Student: What surface does the binder cover on this target, an OmpR/PhoB-type domain-containing protein from Actinomycetes? These are the sequences.

Target: MEDYVTKPLRITEVLARVQGLLRGRDHERDANTPRYGDLVLDDTTCCATRGIRPLDLTPAEYRLLRHLLANAGRVLSKEQISRLVWGEFRAGQAIEKLVERLRNKVHEEGPELIHTRRGFGYWLGHQE

Starting minibinder: SMEARVRNARREAEILRLFRRLSKERKLDAIQIVKNAARFNPGGDLSPRFVRRFEDAERRVRNQ

Here is the predicted structure of the unmutated complex.
Amino acid sequence: MEDYVTKPLRITEVLARVQGLLRGRDHERDANTPRYGDLVLDDTTCCATRGIRPLDLTPAEYRLLRHLLANAGRVLSKEQISRLVWGEFRAGQAIEKLVERLRNKVHEEGPELIHTRRGFGYWLGHQE
Amino acid sequence: SMEARVRNARREAEILRLFRRLSKERKLDAIQIVKNAARFNPGGDLSPRFVRRFEDAERRVRNQ
């Protein structure tokens, strides 16, 4: 089990992240800015952009995108997504709605990156 | 508990102290951190007054 059951942005984590901003180290910032093409995430602020366009993501949407990106090219099942995003099981309809909201924001402009493998789950990547 | 509220108030004060020392760009990052923490954990350990300070500060910081 991953350690995603804890709620990540309690005040102690907020303090730690603000302290990190004062340090301003590029190495620490680079380690916290995962990318896929023009899709860029910032783990310090939990913000994402696609090209120059900010993706106004909720924390759940950010976490989903983050895990899809970390597993680019691999299908994540609804059960995996539920555990990774919330640390608990959620109904499949909740997963579907979360994916739909995220997909709408990511795909507003640019090629589609988030895909459904029917019966298996979802994945991030370029479709070939 | 009262002890947890005092500890959290001290942490909020420390965050504000650090915030004042940040550059414009880093201040915007900190504001986003606070706003996202509040959105993910409604009724959590951030006081509403603290969150509102950062929400109110955003416009001012963007206009610096």
């Amino acid at each position: 089990m991953e350690d995603y059951v804890t709620k990540p942005l309690r005040i102690t984590e907020v303090l730690a992240r603000v302290q990190g901003l004062l340090r301003g180290r590029d190495h620490e910032r680079d380690a916290n800015t995962p990318r896929y093409g023009d899709l860029v995430l910032d783990d310090t602020t939990c913000c994402a952009t696609r090209g120059i366009r900010p993706l106004d993501l909720t924390p759940a949407e950010y976490r989903l995108l983050r895990h899809l990106l970390a597993n680019a090219g691999r299908v994540l099942s609804k059960e995996q997504i539920s555990r990774l995003v919330w640390g608990e099981f959620r109904a499949g309809q909740a997963i579907e709605k979360l994916v739909e909201r995220l997909r709408n924001k990511v795909h507003e402009e640019g090629p589609e990156l988030i895909h459904t493998r029917r019966g298996f789950g979802y994945w991030l990547g370029h479709q070939e | 508990s009262m002890e947890a509220r005092v500890r959290n108030a001290r942490r909020e004060a420390e965050i504000l102290r650090l915030f004042r020392r940040l550059s414009k760009e880093r201040k915007l990052d900190a504001i986003q951190i606070v706003k996202n923490a509040a959105r993910f954990n409604p009724g959590g350990d951030l006081s509403p007054r603290f969150v509102r300070r950062f929400e109110d500060a955003e416009r001012r910081v963007r206009n610096q």

Tutor: It covers a largely hydrophobic helix face, including target I11, V14, L15, V18, L21 and L22, and reaches neighboring residues such as T45, C47, D56 and P59. Every structure and binding effect here is computed, and none is measured.

Student: The first trial makes the replacements D29→S, A30→G, D45→S and L46→G. What happens?

Tutor: They are predicted to destabilize the complex greatly, leaving no reliable pose. Binder D29 originally meets target L21 and T45, while the D45–L46 loop holds target I11. Smaller side chains probably cover less of that surface, and glycine can loosen a helix.

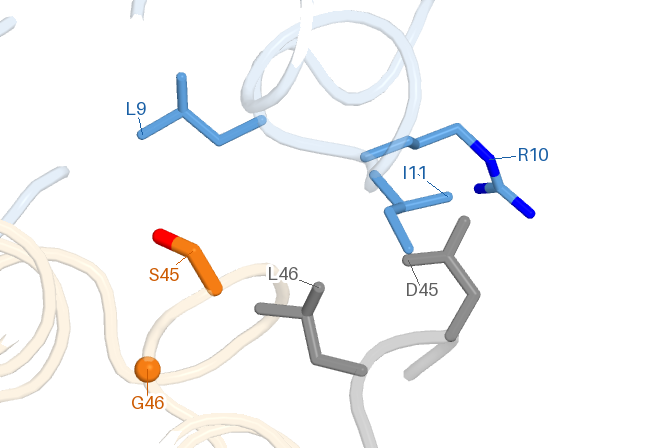
D45→S and L46→G near target L9, R10 and I11, with old side chains gray, new ones orange and target residues blue. Here and below, any dashes link polar atoms that lie close in one sampled model; the text goes by what most predictions agree on, which may be fewer bonds.

Student: What about R11→N, E14→T, N36→E and D45→Y?

Tutor: This variant underperforms the starting design in silico. Binder Y45 reaches target L9 and V14, but the pose shifts, and binder N8, E12 and I15 all leave target I11. Position 36 also loses its hydrogen bond to the target T45 backbone, which glutamate, lacking an amide donor, would struggle to make.

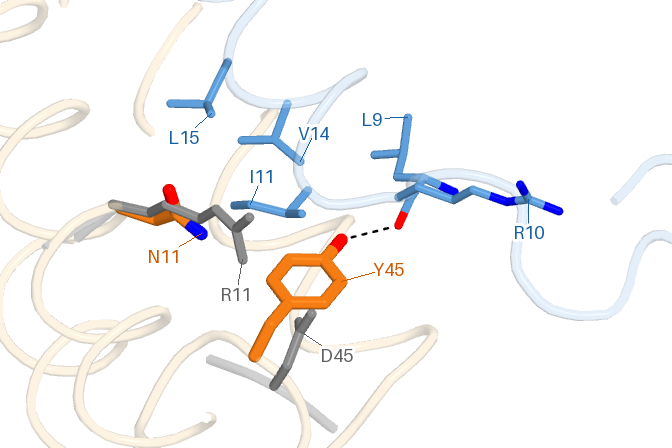
D45→Y and R11→N near target L9, R10, I11, V14 and L15.

Student: And L22→K, D29→S, V34→L and A37→M?

Tutor: That is a much poorer predicted binder, with no dependable placement. Lysine brings charge to where the binder's leucine lies against target L21 and L22, and methionine may crowd target L9, though neither effect is isolated.

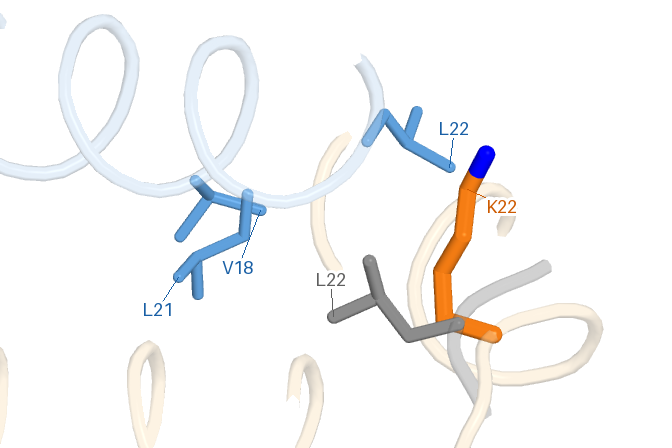
L22→K near target V18, L21 and L22.

Student: How do E12→N, I15→T and N36→G fare?

Tutor: They are expected to reduce affinity sharply, and the pose becomes uncertain. Binder I15 sits among target I11, V14 and L15, a greasy patch that probably suits threonine less well. Glycine also removes the side chain that bonds to target T45.

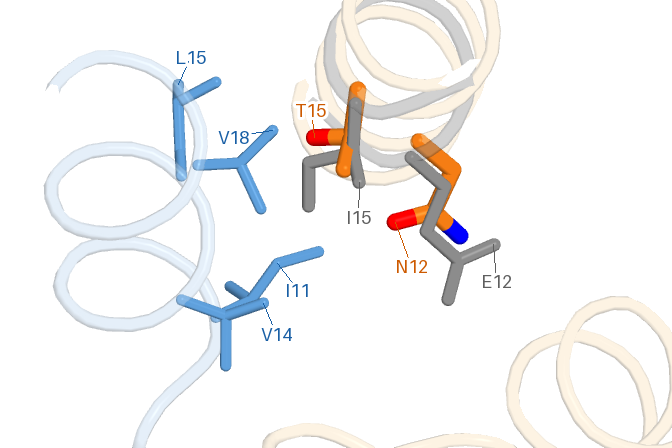
I15→T and E12→N near target I11, V14, L15 and V18.

Student: Next come R11→A, F40→N and N41→D.

Tutor: The set is computed to be unfavorable. Binder A11 keeps target I11 but loses T12. The ring at binder position 40 rests on target P59, whereas asparagine finds no lasting partner, and neither does D41. Lost nonpolar packing may contribute.

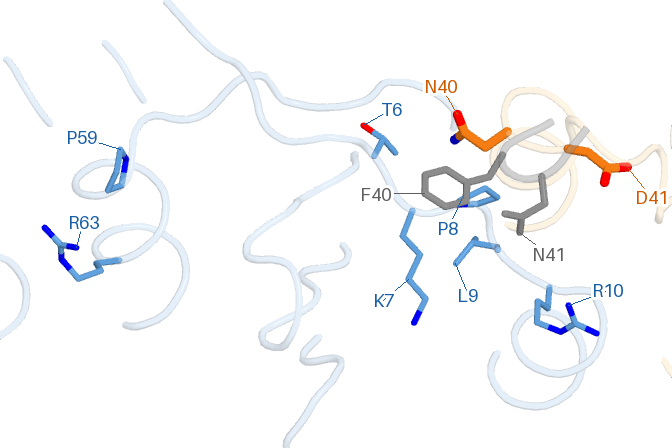
F40→N and N41→D near target P8, L9 and P59.

Student: What does L18→F do alone, in the first helix?

Tutor: It is a poorer predicted binder. Leucine touches target V18 and Q19; phenylalanine keeps Q19 and trades V18 for L15 and L22, while binder I15 and A30 pick up V18. The contacts don't explain the decline, though the ring's shape may fit less well.

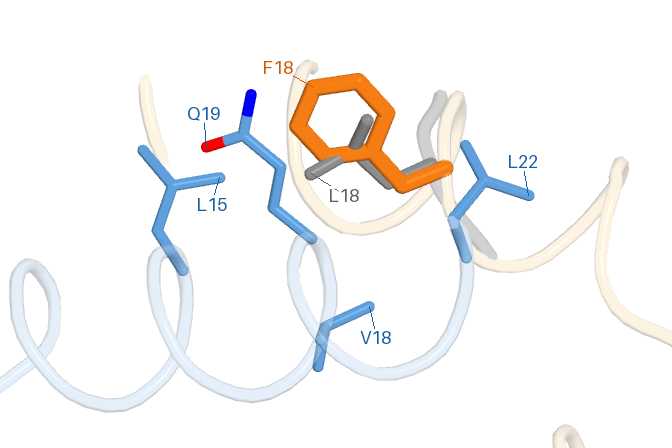
L18→F near target L15, V18, Q19 and L22.

Student: Suppose L18→F comes with E12→M and R39→Y.

Tutor: The combination underperforms badly in silico, without a trustworthy pose. Besides carrying the ring that is already unfavorable alone, it gives up the salt bridge from binder R39 to target D56, which neutral tyrosine cannot form.

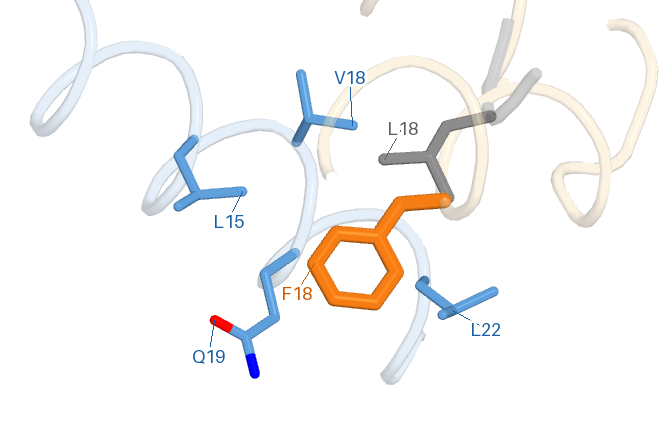
L18→F beside target L15, V18, Q19 and L22.

Student: What about L22→E, I33→V and A37→F?

Tutor: These are predicted to destabilize the complex severely, and no clear binding arrangement emerges. Binder I33 spans target V14, R17, T44 and T45, so valine may fall short. Phenylalanine may crowd target L9, and glutamate puts charge beside target L21 and L22.

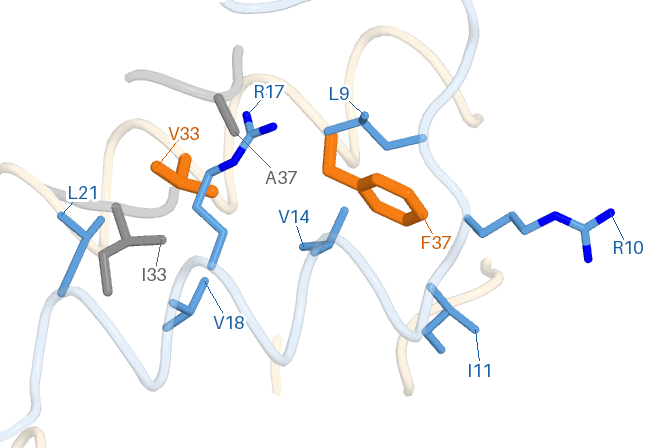
I33→V and A37→F near target L9, V14 and R17.

Student: And L18→K, F40→L, D45→E and L46→F?

Tutor: A large drop in affinity is expected, with the binder's position unresolved. Lysine introduces charge beside target V18, while the other replacements reshape the contacts with target P59 and I11. The starting design remains the best design so far.

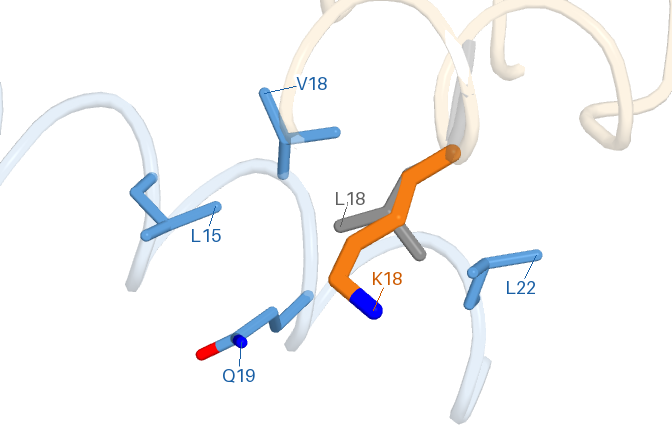
L18→K near target L15, V18, Q19 and L22.

Student: What does D29→L do alone, in the second helix?

Tutor: It is predicted to stabilize the complex, giving a new best design so far. Position 29 lets go of target T45 and keeps L21, where a nonpolar neighbor plausibly fits better than a carboxylate. Binder R26 leaves target L21 for a salt bridge with target D26. Binder K35 also pairs with target D56, and R39 bonds to the target L57 backbone.

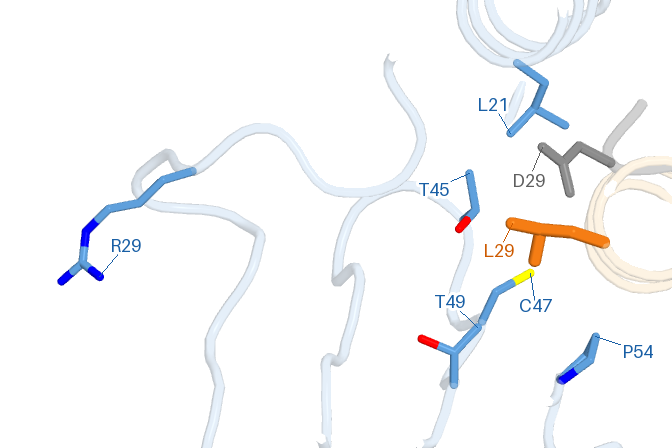
D29→L near target L21, T45, C47 and T49.

Student: Keeping L29, what do E14→A, L22→A and F40→R do?

Tutor: Together they outperform the best design so far in silico, and all are carried forward. The pose shifts: binder N8 and R11 leave target I11, with N8 now bonding to target T12 and R11 reaching A16. Both alanines only graze the target. Binder R40 keeps target C46 and P59 and swaps T6 for L9, perhaps through its long hydrocarbon stem. The credit can't be divided.

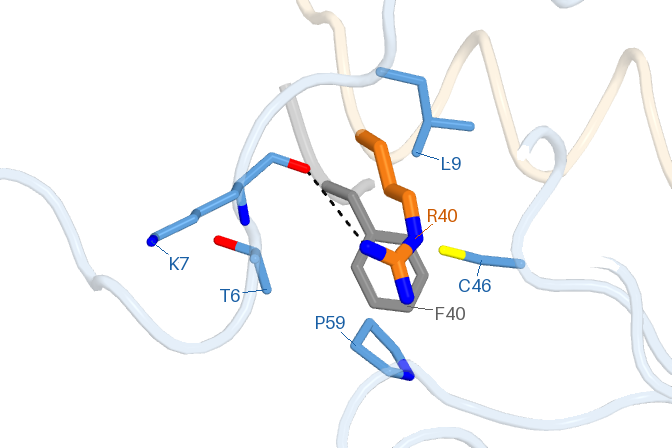
F40→R near target T6, L9, C46 and P59.

Student: From there, what about R11→M, L18→A and L46→A?

Tutor: They are computed to be strongly unfavorable. Binder R11 now hydrogen-bonds to target Q19, and methionine loses that bond. Binder A18 only brushes target L22 and R23, which leucine rests against, and A46 no longer reaches target L15. The grip seems to thin all along the target helix.

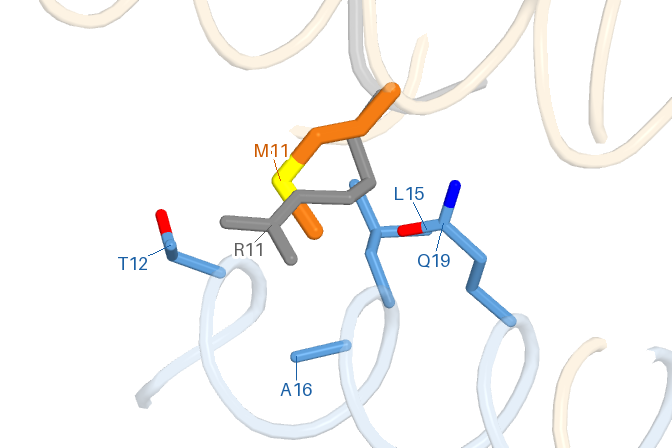
R11→M near target T12, L15, A16 and Q19.

Student: How about N8→H, L18→W and Q32→I?

Tutor: The result is a far poorer predicted binder that has no convincing pose. Tryptophan may be too bulky for leucine's place by target Q19, L22 and R23. The other replacements alter the residues that bond to target T12 and touch target P54, so the cause is uncertain.

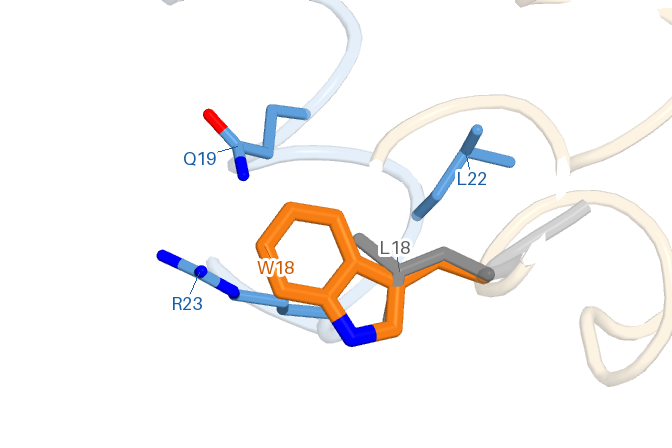
L18→W near target Q19, L22 and R23.

Student: And N8→Q, E25→N, L29→V and R40→M?

Tutor: These are expected to enhance affinity, and the variant becomes the best design so far. Binder Q8 keeps target L15 but loses the bond to T12. Binder N25 still meets target I52, V29 meets L21 and T49, and M40 meets L9, C46 and P59. Since binder R39 also loses its salt bridge, the contacts don't explain the gain. Removing charge beside nonpolar residues at binder positions 25 and 40 may help.

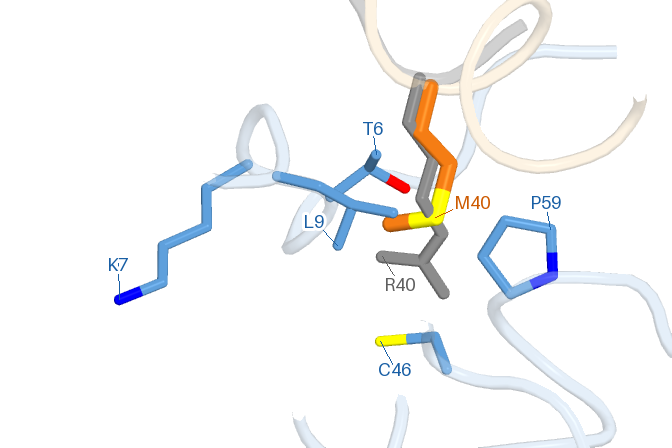
R40→M near target L9, C46 and P59.

Student: On that design, what follows from L18→F, A37→E and R39→E?

Tutor: They underperform heavily in silico, and the binder can't be placed with confidence. Binder E37 brings charge near target L9, I11 and V14. Binder E39 cannot donate arginine's hydrogen bond to the target L57 backbone and may repel target D56. The ring at binder position 18 may cost something too.

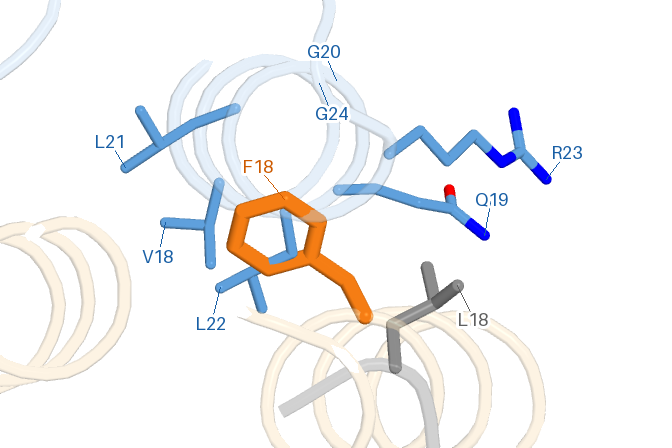
L18→F near target V18, Q19, L22 and R23.

Student: What about R11→P, A30→L and M40→Y?

Tutor: They are predicted to destabilize the complex substantially. Proline loses the bond to target Q19 and may distort the first helix, whose contacts move toward target I11 as binder I15 leaves V18 and Q19. Binder position 30 trades target L22 for V18, and Y40 loses target L9.

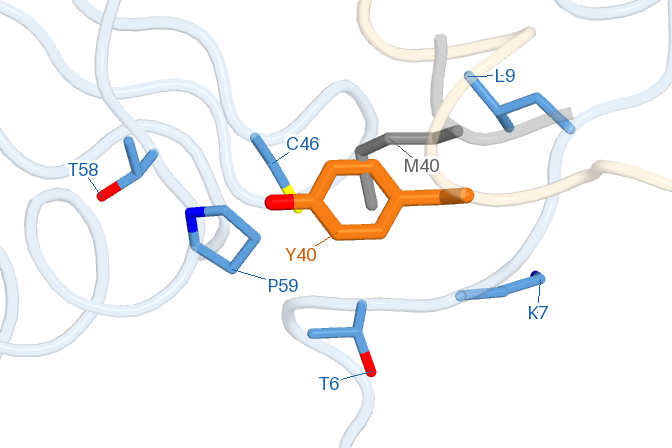
M40→Y near target L9, C46 and P59.

Student: How do L18→M, L28→V, R39→Y and M40→G do?

Tutor: They are expected to reduce affinity greatly, and no credible pose remains. Glycine strips away the side chain covering target L9, C46 and P59, and valine may not reach target P54. Even the conservative methionine can't be judged in this company.

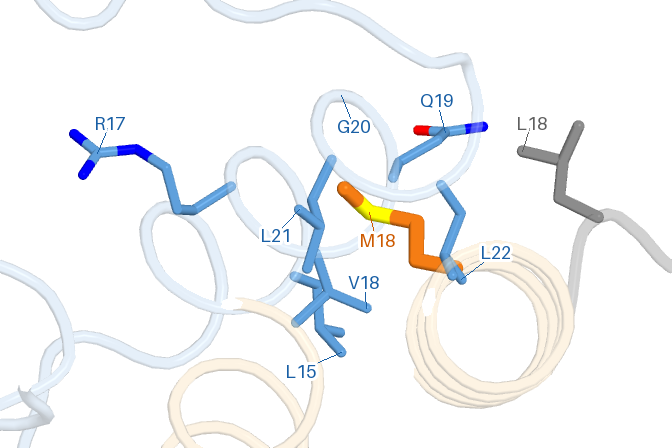
L18→M near target V18, Q19 and L22.

Student: And V29→R, V34→I, M40→F and N41→S?

Tutor: This set is computed to be highly unfavorable. Binder R29 gains a salt bridge with target D26 but loses T49, I34 settles on target V18, and F40 keeps methionine's partners. Binder N41 touches target P8, L9 and I11 and bonds to the L9 backbone, whereas serine only skims L9. The new contacts apparently don't make up for such losses.

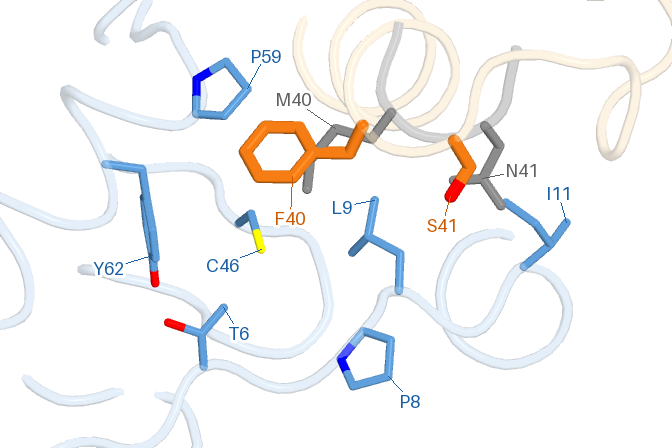
M40→F and N41→S near target P8, L9, I11, C46 and P59.

Student: What happens with A30→P, R39→N and L46→K?

Tutor: They give a much poorer predicted binder, with its placement in doubt. Proline may kink the second helix where it meets target L22, asparagine may be too short to reach the target L57 backbone, and lysine puts charge against target I11 and L15.

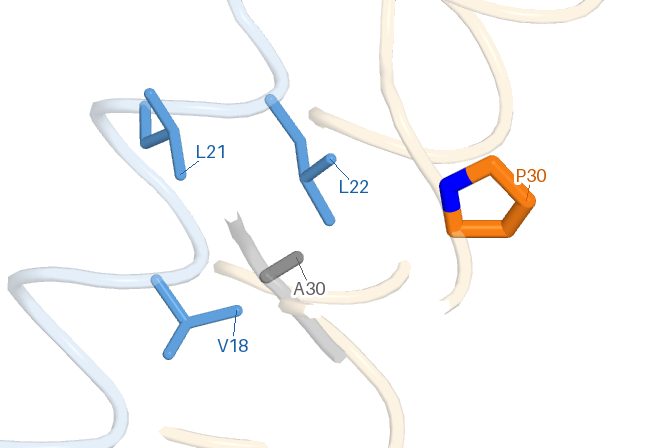
A30→P near target V18, L21 and L22.

Student: Which design is best overall?

Tutor: The one from trial 14, carrying N8→Q, E14→A, L22→A, E25→N, D29→V and F40→M relative to the start. It is a far better predicted binder than the starting design, and its modelled interface is confident.

Final minibinder: SMEARVRQARREAAILRLFRRASKNRKLVAIQIVKNAARMNPGGDLSPRFVRRFEDAERRVRNQ

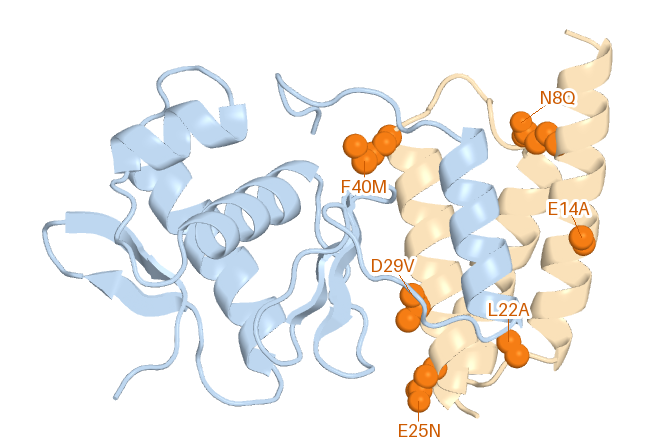
The whole final complex, with the target pale blue, the binder pale orange and side chains that differ from the start as orange spheres.

Student: So what does this target want from a binder?

Tutor: The predictions favor medium-sized nonpolar side chains along the target helix: binder I15, L18, I33 and L46, covering target I11, L15, V18 and L22 between them. They favor leucine or valine at binder position 29, beside target L21, and a long, flexible side chain such as methionine at 40, against target L9, C46 and P59.

Around that core, they favor keeping hydrogen-bond donors: binder R11 for target Q19, and binder Q32, N36, R39 and N41 for the target backbone, with binder R26 pairing with target D26. They argue against a ring at binder position 18, charge at 18, 29 or 46, and proline or glycine in the contacting helices. Only D29→L and L18→F appear alone, so the other preferences are inferences from the modelled contacts and from groups of replacements.